# Side-chain replacements in a minibinder against a HAD superfamily phosphatase

The target is a HAD superfamily phosphatase from the Terrabacteria group.

Target sequence: MKVTKKILRCGFDLDGTLFSIKLMLQRFNEATGKRIEFSQLNNYSFADVFKISDQQEYDIFSRIKTDINLHSKPLKKTANLVRHLSRQGIEIDIITARRESAMEETKIALKESGIVFDKIFINQPNKYNVIKDLNLTRYFDDQGQLIERLMKTDVADFCELTLIDAPYNQKFSCHSRFYV

Starting binder sequence: VSDSDLYPKTPQGKRLLEQYLRVRALREEFGRLTALRDADEATAAQAARREEVRIALRRATSALFAELADAFEQE

Computed backbone of the complex, before any changes:
Amino acid sequence: MKVTKKILRCGFDLDGTLFSIKLMLQRFNEATGKRIEFSQLNNYSFADVFKISDQQEYDIFSRIKTDINLHSKPLKKTANLVRHLSRQGIEIDIITARRESAMEETKIALKESGIVFDKIFINQPNKYNVIKDLNLTRYFDDQGQLIERLMKTDVADFCELTLIDAPYNQKFSCHSRFYV
Amino acid sequence: VSDSDLYPKTPQGKRLLEQYLRVRALREEFGRLTALRDADEATAAQAARREEVRIALRRATSALFAELADAFEQE
């Protein structure tokens, strides 16, 4: 009698969805000497926000990524939603673009943040194939361009595509928004 | 011995289970009709039914998550 628990599944991204990006913002401010506030993040691209090249953004991120992966704070409302859905018998699948080399630090961060989950899919920048293959009922992400692209695919017929509301994703199409 | 064993015990749990099963049934029918479309084997009636199921699935999914959200707001 496991039928009801295994059919409905919700997918969640990590950075900007289950974990705050404010530490990354802080580290980029330190590296560039700027004072960008979270409310001023009007674009998902930090290169655009900080007015730096893609190579400069990559170099900064490469130096800080372990710190970010380990120490970003959980978004409490999203973490609480995950716990609630899990108690209602819904499978929780984490789907993240983080590289496989970040798996151990990701598991540490999830455990320390009290975030429950059933499966983790790492190194998944695209999301489409996993959403379709898992037949997700609902998918949560803060990346507006990604969600809008998914809205134009067949997964939008069966998966509710939810944006985690943020300053950098206001103009993008989605089924619903979750406010943190 | 999982948390899903609690679904059938309360009126709210029974209501959630019914909504869960409705969403499941619609997803299964939508999948079958989509397979026919993708194989270029769908009749006109099956294509029309697929659109009806798509709409019903969106409504049923929204209703299920609205019920779950009401429970979440109580926490």
């Amino acid at each position: 009698m496991k039928v009801t628990k295994k059919i409905l599944r919700c997918g969640f991204d990590l950075d900007g969805t289950l974990f705050s990006i404010k530490l990354m913002l802080q580290r980029f401010n330190e590296a560039t000497g700027k004072r960008i506030e979270f409310s001023q993040l009007n674009n998902y691209s930090f290169a655009d926000v900080f007015k730096i090249s893609d190579q400069q953004e990559y170099d900064i991120f490469s130096r800080i990524k372990t710190d970010i992966n380990l120490h970003s704070k959980p978004l409490k409302k999203t973490a609480n939603l995950v716990r609630h859905l899990s108690r209602q018998g819904i499978e929780i699948d984490i789907i993240t673009a983080r590289r496989e080399s970040a798996m151990e630090e990701t598991k540490i961060a999830l455990k320390e943040s009290g975030i429950v989950f059933d499966k983790i899919f790492i190194n998944q920048p695209n999301k489409y194939n996993v959403i379709k293959d898992l037949n997700l009922t609902r998918y949560f992400d803060d990346q507006g361009q990604l969600i809008e692209r998914l809205m134009k695919t067949d997964v939008a017929d069966f998966c509710e595509l939810t944006l985690i509301d943020a300053p950098y994703n206001q103009k993008f199409s989605c089924h619903s928004r979750f406010y943190v | 011995v999982s948390d899903s064993d609690l679904y059938p015990k309360t009126p709210q749990g029974k209501r959630l289970l019914e909504q869960y099963l409705r969403v499941r049934a619609l997803r299964e029918e939508f999948g079958r009709l989509t397979a026919l479309r993708d194989a270029d084997e769908a009749t006109a009636a099956q294509a029309a039914r697929r659109e009806e199921v798509r709409i019903a699935l969106r409504r049923a999914t929204s209703a299920l998550f609205a019920e779950l959200a009401d429970a979440f707001e109580q926490e």

Every structure and binding effect described here is a computational prediction, not a measurement.

## 1. A71G

Replacing A71, in the binder's second helix, with glycine is predicted to be neutral. The alanine only grazes target H84, and the glycine does the same, so the methyl group appears to add little to the interface. Glycine generally destabilizes helices, but no such cost is evident here. The starting design remains the running best.

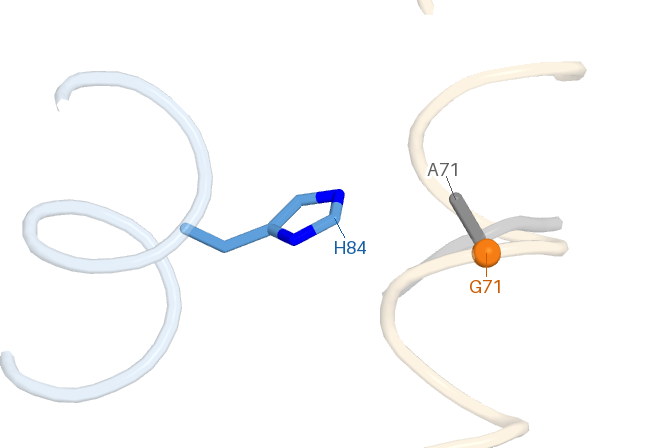
A71G beside target H84, with the old side chain in gray, the new one in orange and the target residue in blue. Dashes in these pictures mark polar contacts in a single prediction; a bond that most other predictions lack is treated as absent in the text.

## 2. E75F

With E75F, at the binder's C-terminus, computed binding goes down. The glutamate forms a hydrogen bond with target H84 and a salt bridge with target R87, whereas phenylalanine finds no stable partner. An uncharged ring cannot reproduce the polar interactions of a carboxylate, which probably explains the loss. E75 stays.

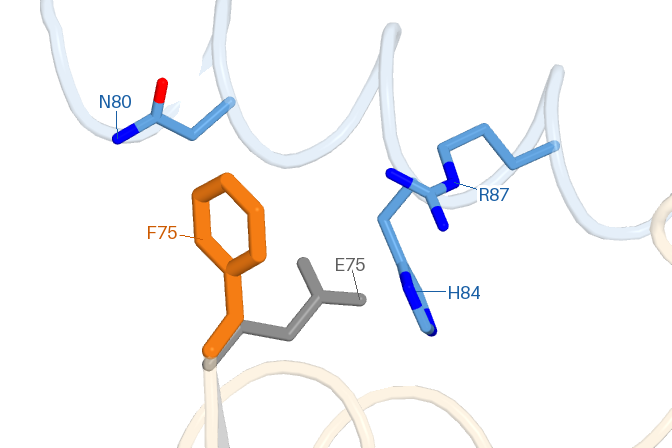
E75F with target N80, H84 and R87.

## 3. F65M

The variant F65M, in helix 2, scores far below the running best. The phenylalanine rests against target C10, T137 and R138. With methionine, the complex cannot be modelled reliably, so there are no new contacts to compare. A reasonable inference is that the broad, rigid ring seats the binder in a way that a slim, flexible chain cannot, although both are hydrophobic. F65 is retained.

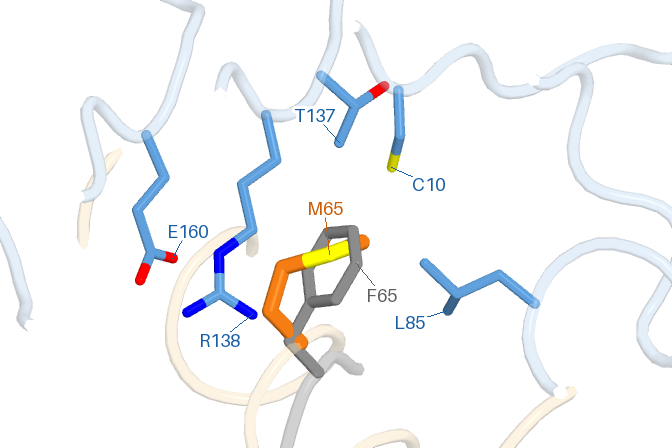
F65M among target C10, L85, T137, R138 and E160.

## 4. Y20R

Y20R, in helix 1, is expected to enhance affinity. The tyrosine lies against target L8. Arginine preserves that contact and adds a hydrogen bond to the backbone of target Q88, while binder Y7 loses its own bond to that backbone.

Arginine may suit this site because it combines a hydrocarbon stem for packing with a tip that donates hydrogen bonds. Since one bond is traded for another, however, the contacts explain the gain only in part. This variant becomes the running best.

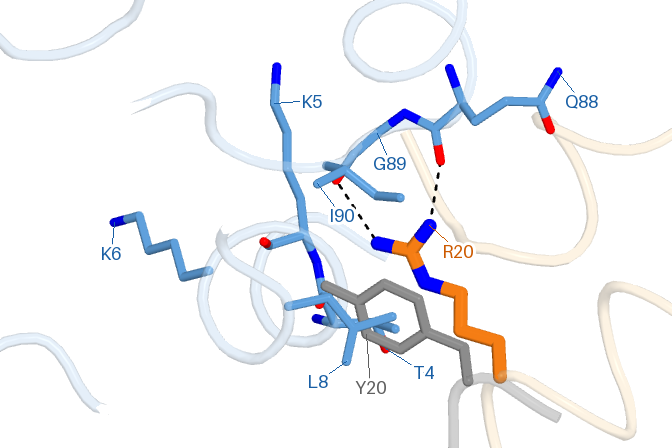
Y20R with target residues including L8, Q88, G89 and I90.

## 5. L68V

Predicted binding is greatly reduced by L68V, in helix 2. The leucine packs against target Q88 and makes a backbone hydrogen bond to target H84. Valine has neither interaction and instead leans on target H84 and L85.

Valine is shorter, branches closer to the main chain and is less favorable in a helix. The loss of a backbone bond suggests that it changes how this stretch of helix sits on the target. The running best keeps L68.

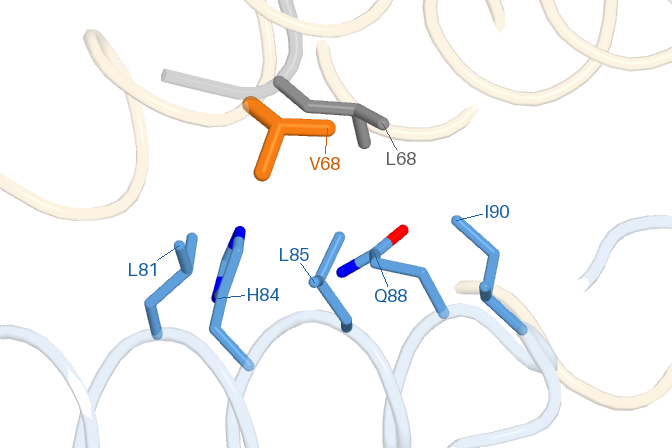
L68V with target L81, H84, L85, Q88 and I90.

## 6. R27S

The helix 1 replacement R27S is predicted to be deleterious. Arginine hydrogen-bonds to the backbones of target N135, L136 and F158, makes a further bond to N135 and lies against T137. Serine keeps a hydrogen bond to N135 but loses the rest, probably because it is too short to span these groups. A new contact between binder V23 and target L8 does not compensate, and R27 stays.

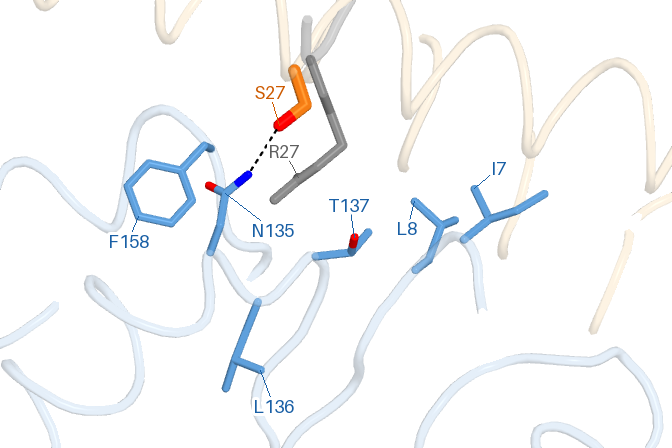
R27S with target residues including N135, L136, T137 and F158.

## 7. S62A

S62A, in helix 2, leaves predicted binding unchanged. Serine and alanine each make only marginal contact with target E160. The hydroxyl has no hydrogen-bond partner on the target, so there seems to be little to lose by removing it. The replacement is not carried forward.

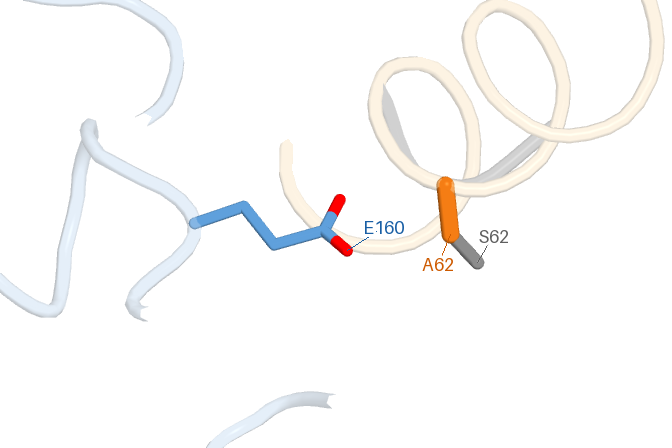
S62A beside target E160.

## 8. L6E

In the binder's N-terminal loop, L6E scores about level with the running best. Leucine just brushes target Q88, and glutamate makes no lasting contact. Even a switch from hydrophobic to charged can apparently be tolerated where a side chain is so lightly engaged. L6 remains.

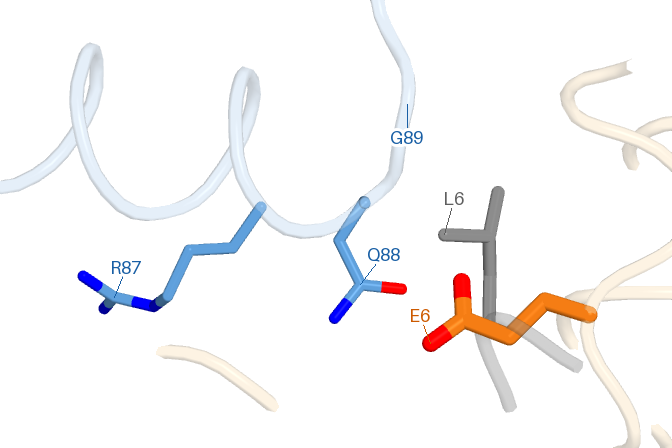
L6E near target R87, Q88 and G89.

## 9. V1W

Computed binding holds steady when the binder's first residue is replaced in V1W. Valine has no persistent contact with the target, and tryptophan merely skims target T4. A large ring usually helps when it can be buried, and this chain end seems to offer little chance of that. The running best is unchanged.

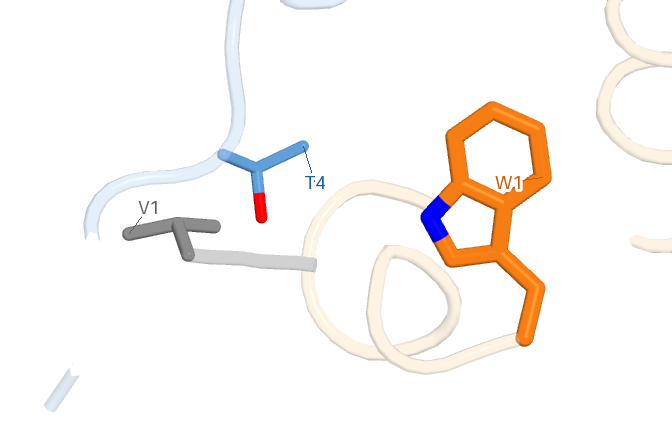
V1W near target T4, with the old binder superimposed on the new pose.

## 10. R58M

R58M, in helix 2, is expected to have little effect on affinity. Arginine packs against target H175, and methionine keeps this contact while also reaching target F158 and E160. A positive charge therefore appears dispensable here. The wider packing brings no clear gain, for reasons the contacts do not reveal, and R58 is kept.

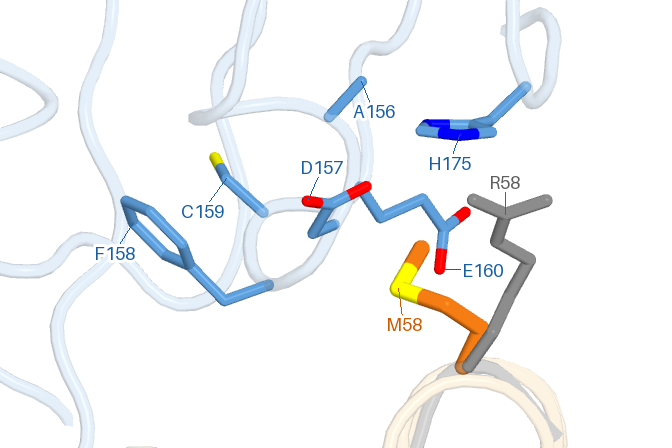
R58M with target residues including F158, E160 and H175.

## 11. S2N

The N-terminal loop replacement S2N is predicted to be neutral. Neither serine nor asparagine settles against the target, consistent with an exposed position where either small polar residue will serve. Binder L6 picks up a contact with target G89, without evident benefit. S2 stays in the running best.

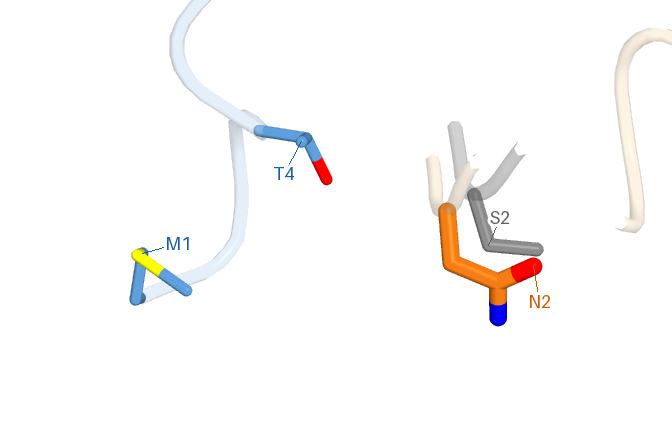
S2N with target M1 and T4.

## 12. D3E

Predicted binding is essentially unchanged by D3E, in the same loop. Aspartate has a glancing contact with target K5, while the longer glutamate, with the same charge, has no regular partner. Elsewhere, binder R58 gains a salt bridge with target E160, which shows that an added contact in a model need not improve the outcome. The variant is set aside.

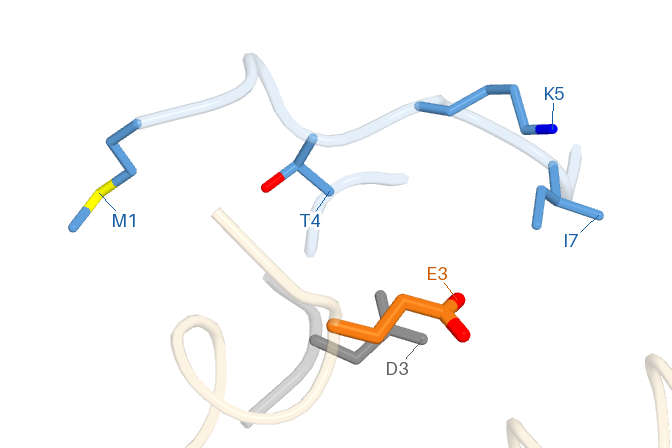
D3E with target M1, T4, K5 and I7.

## 13. R58K

R58K, in helix 2, scores below the running best. Where arginine packs against target H175, lysine makes only faint contact with target A156, D157 and H175.

Compare this with R58M. Methionine drops the charge, keeps the packing and is tolerated, whereas lysine keeps the charge, loses the packing and fares worse. Together they suggest that close contact around target H175 matters more than charge. R58 is retained.

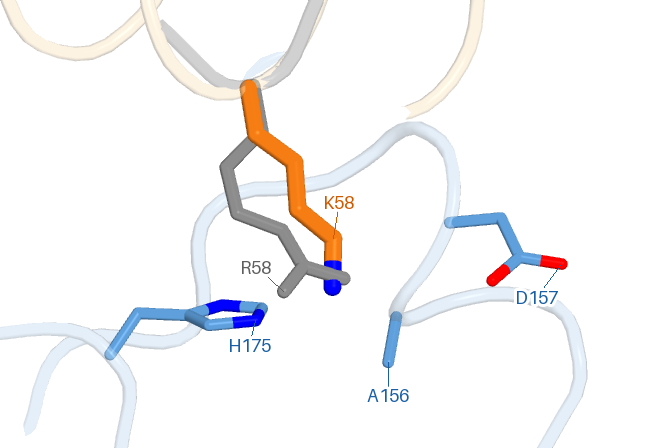
R58K with target A156, D157 and H175.

## 14. R24L

Computed binding goes up with R24L, in helix 1. Arginine lies against target I7, while leucine fits against target K6 and L8. In addition, binder Y7 recovers its hydrogen bond to the backbone of target Q88, and binder R20 gives up its contact with target L8.

This stretch of the target offers aliphatic surface next to a lysine, so a compact, uncharged side chain plausibly suits it better than a positive one. The variant, carrying Y20R and R24L, is the new running best.

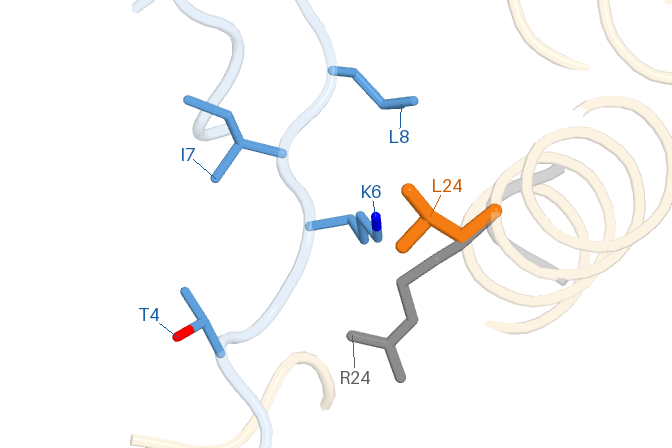
R24L with target T4, K6, I7 and L8.

## 15. A69D

A69D, in helix 2, is predicted to be beneficial. Alanine makes no sustained contact with the target, but aspartate forms a salt bridge with target R138.

Other contacts shift too. Binder R54 gains a salt bridge with target D157, and binder L6 and R58 now pack against target Q88 and E160, respectively. Binder Y7 and R20 lose hydrogen bonds to the backbones of target Q88 and G89, respectively, and binder F30 leaves target F158. The new charge pair at position 69 is the simplest explanation for the gain, though these shifts may contribute. A69D joins the running best.

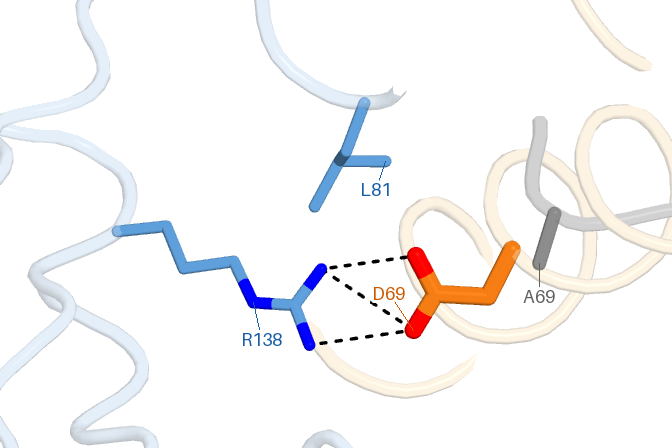
A69D with target L81 and R138.

## 16. F72Q

Near the end of helix 2, F72Q is expected to reduce affinity. Phenylalanine covers a patch formed by target K77, N80, L81, H84 and F178, of which glutamine reaches only L81 and H84. The salt bridge from binder E73 to target K77 also disappears, as does the contact of binder L6 with target Q88, although binder L68 gains one with target L85. The patch seems to need more nonpolar surface than an amide side chain supplies, and F72 stays.

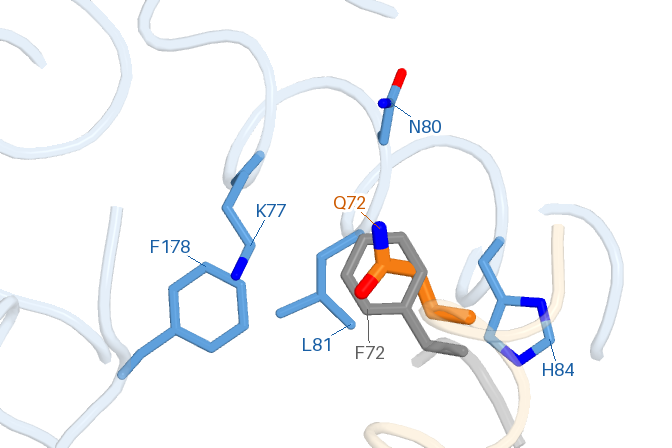
F72Q among target K77, N80, L81, H84 and F178.

## 17. R54K

The helix 2 variant R54K scores about the same as the running best. Arginine both packs against target D157 and forms a salt bridge with it. Lysine retains only the packing, while binder L68 gains a contact with target L85. The salt bridge may contribute little, as is common for ion pairs exposed to water, or its loss may be offset. R54 remains.

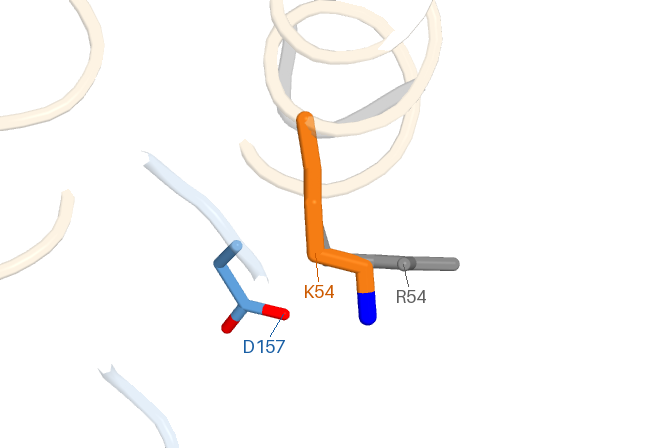
R54K beside target D157.

## 18. R27M

Predicted binding is reduced by R27M, in helix 1. Methionine lies against target N135 and T137 but makes none of arginine's hydrogen bonds to target N135, L136 and F158. Binder Y7 and F65 also lose contact with target Q88 and E160, respectively, while binder R20 gains a bond to the backbone of target G89.

Serine at this position offers polarity without length, and methionine offers length without a hydrogen-bond donor. Both fall short, which suggests that the site needs reach and donors together. R27 is kept.

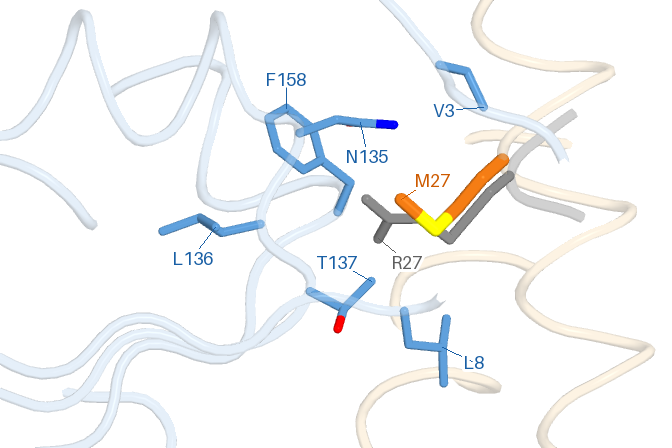
R27M with target residues including N135, L136, T137 and F158.

## The resulting design

The overall best design carries Y20R, R24L and A69D. It scores far above the starting design, and its interface is modelled with confidence.

Final binder sequence: VSDSDLYPKTPQGKRLLEQRLRVLALREEFGRLTALRDADEATAAQAARREEVRIALRRATSALFAELDDAFEQE

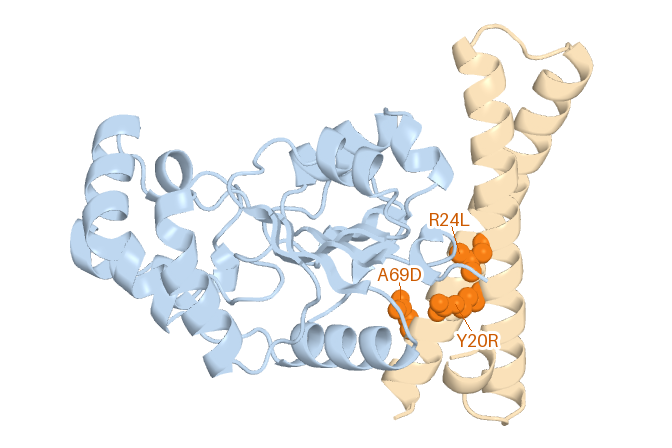
The whole final complex, with the target in pale blue, the binder in pale orange and the side chains from Y20R, R24L and A69D as orange spheres.

## What this target wants from a binder

The predictions favor a hydrophobic ridge along binder helix 2: an aromatic ring at position 65 against target C10, T137 and R138, leucine at 68 by target H84 and Q88, and another ring at 72 over target L81, H84 and F178. Acidic residues are favored alongside this ridge, with binder D69 paired to target R138 and binder E75 to target R87 and H84. Position 58 appears to need a side chain that packs against target H175, and either arginine or methionine serves.

On helix 1, the predictions favor arginine where it can hydrogen-bond to the target's backbone, at position 27 toward N135, L136 and F158 and at position 20 toward Q88. Between them, at position 24, leucine is preferred against target K6, I7 and L8.

The replacements most clearly to avoid are F65M and L68V, which look conservative yet carry the largest predicted penalties. The predictions also disfavor serine or methionine at 27, lysine at 58, glutamine at 72 and phenylalanine at 75. Binder positions 1, 2, 3, 6, 54, 62 and 71 each tolerate the replacement tried, making them the likeliest places to vary the sequence without changing computed binding.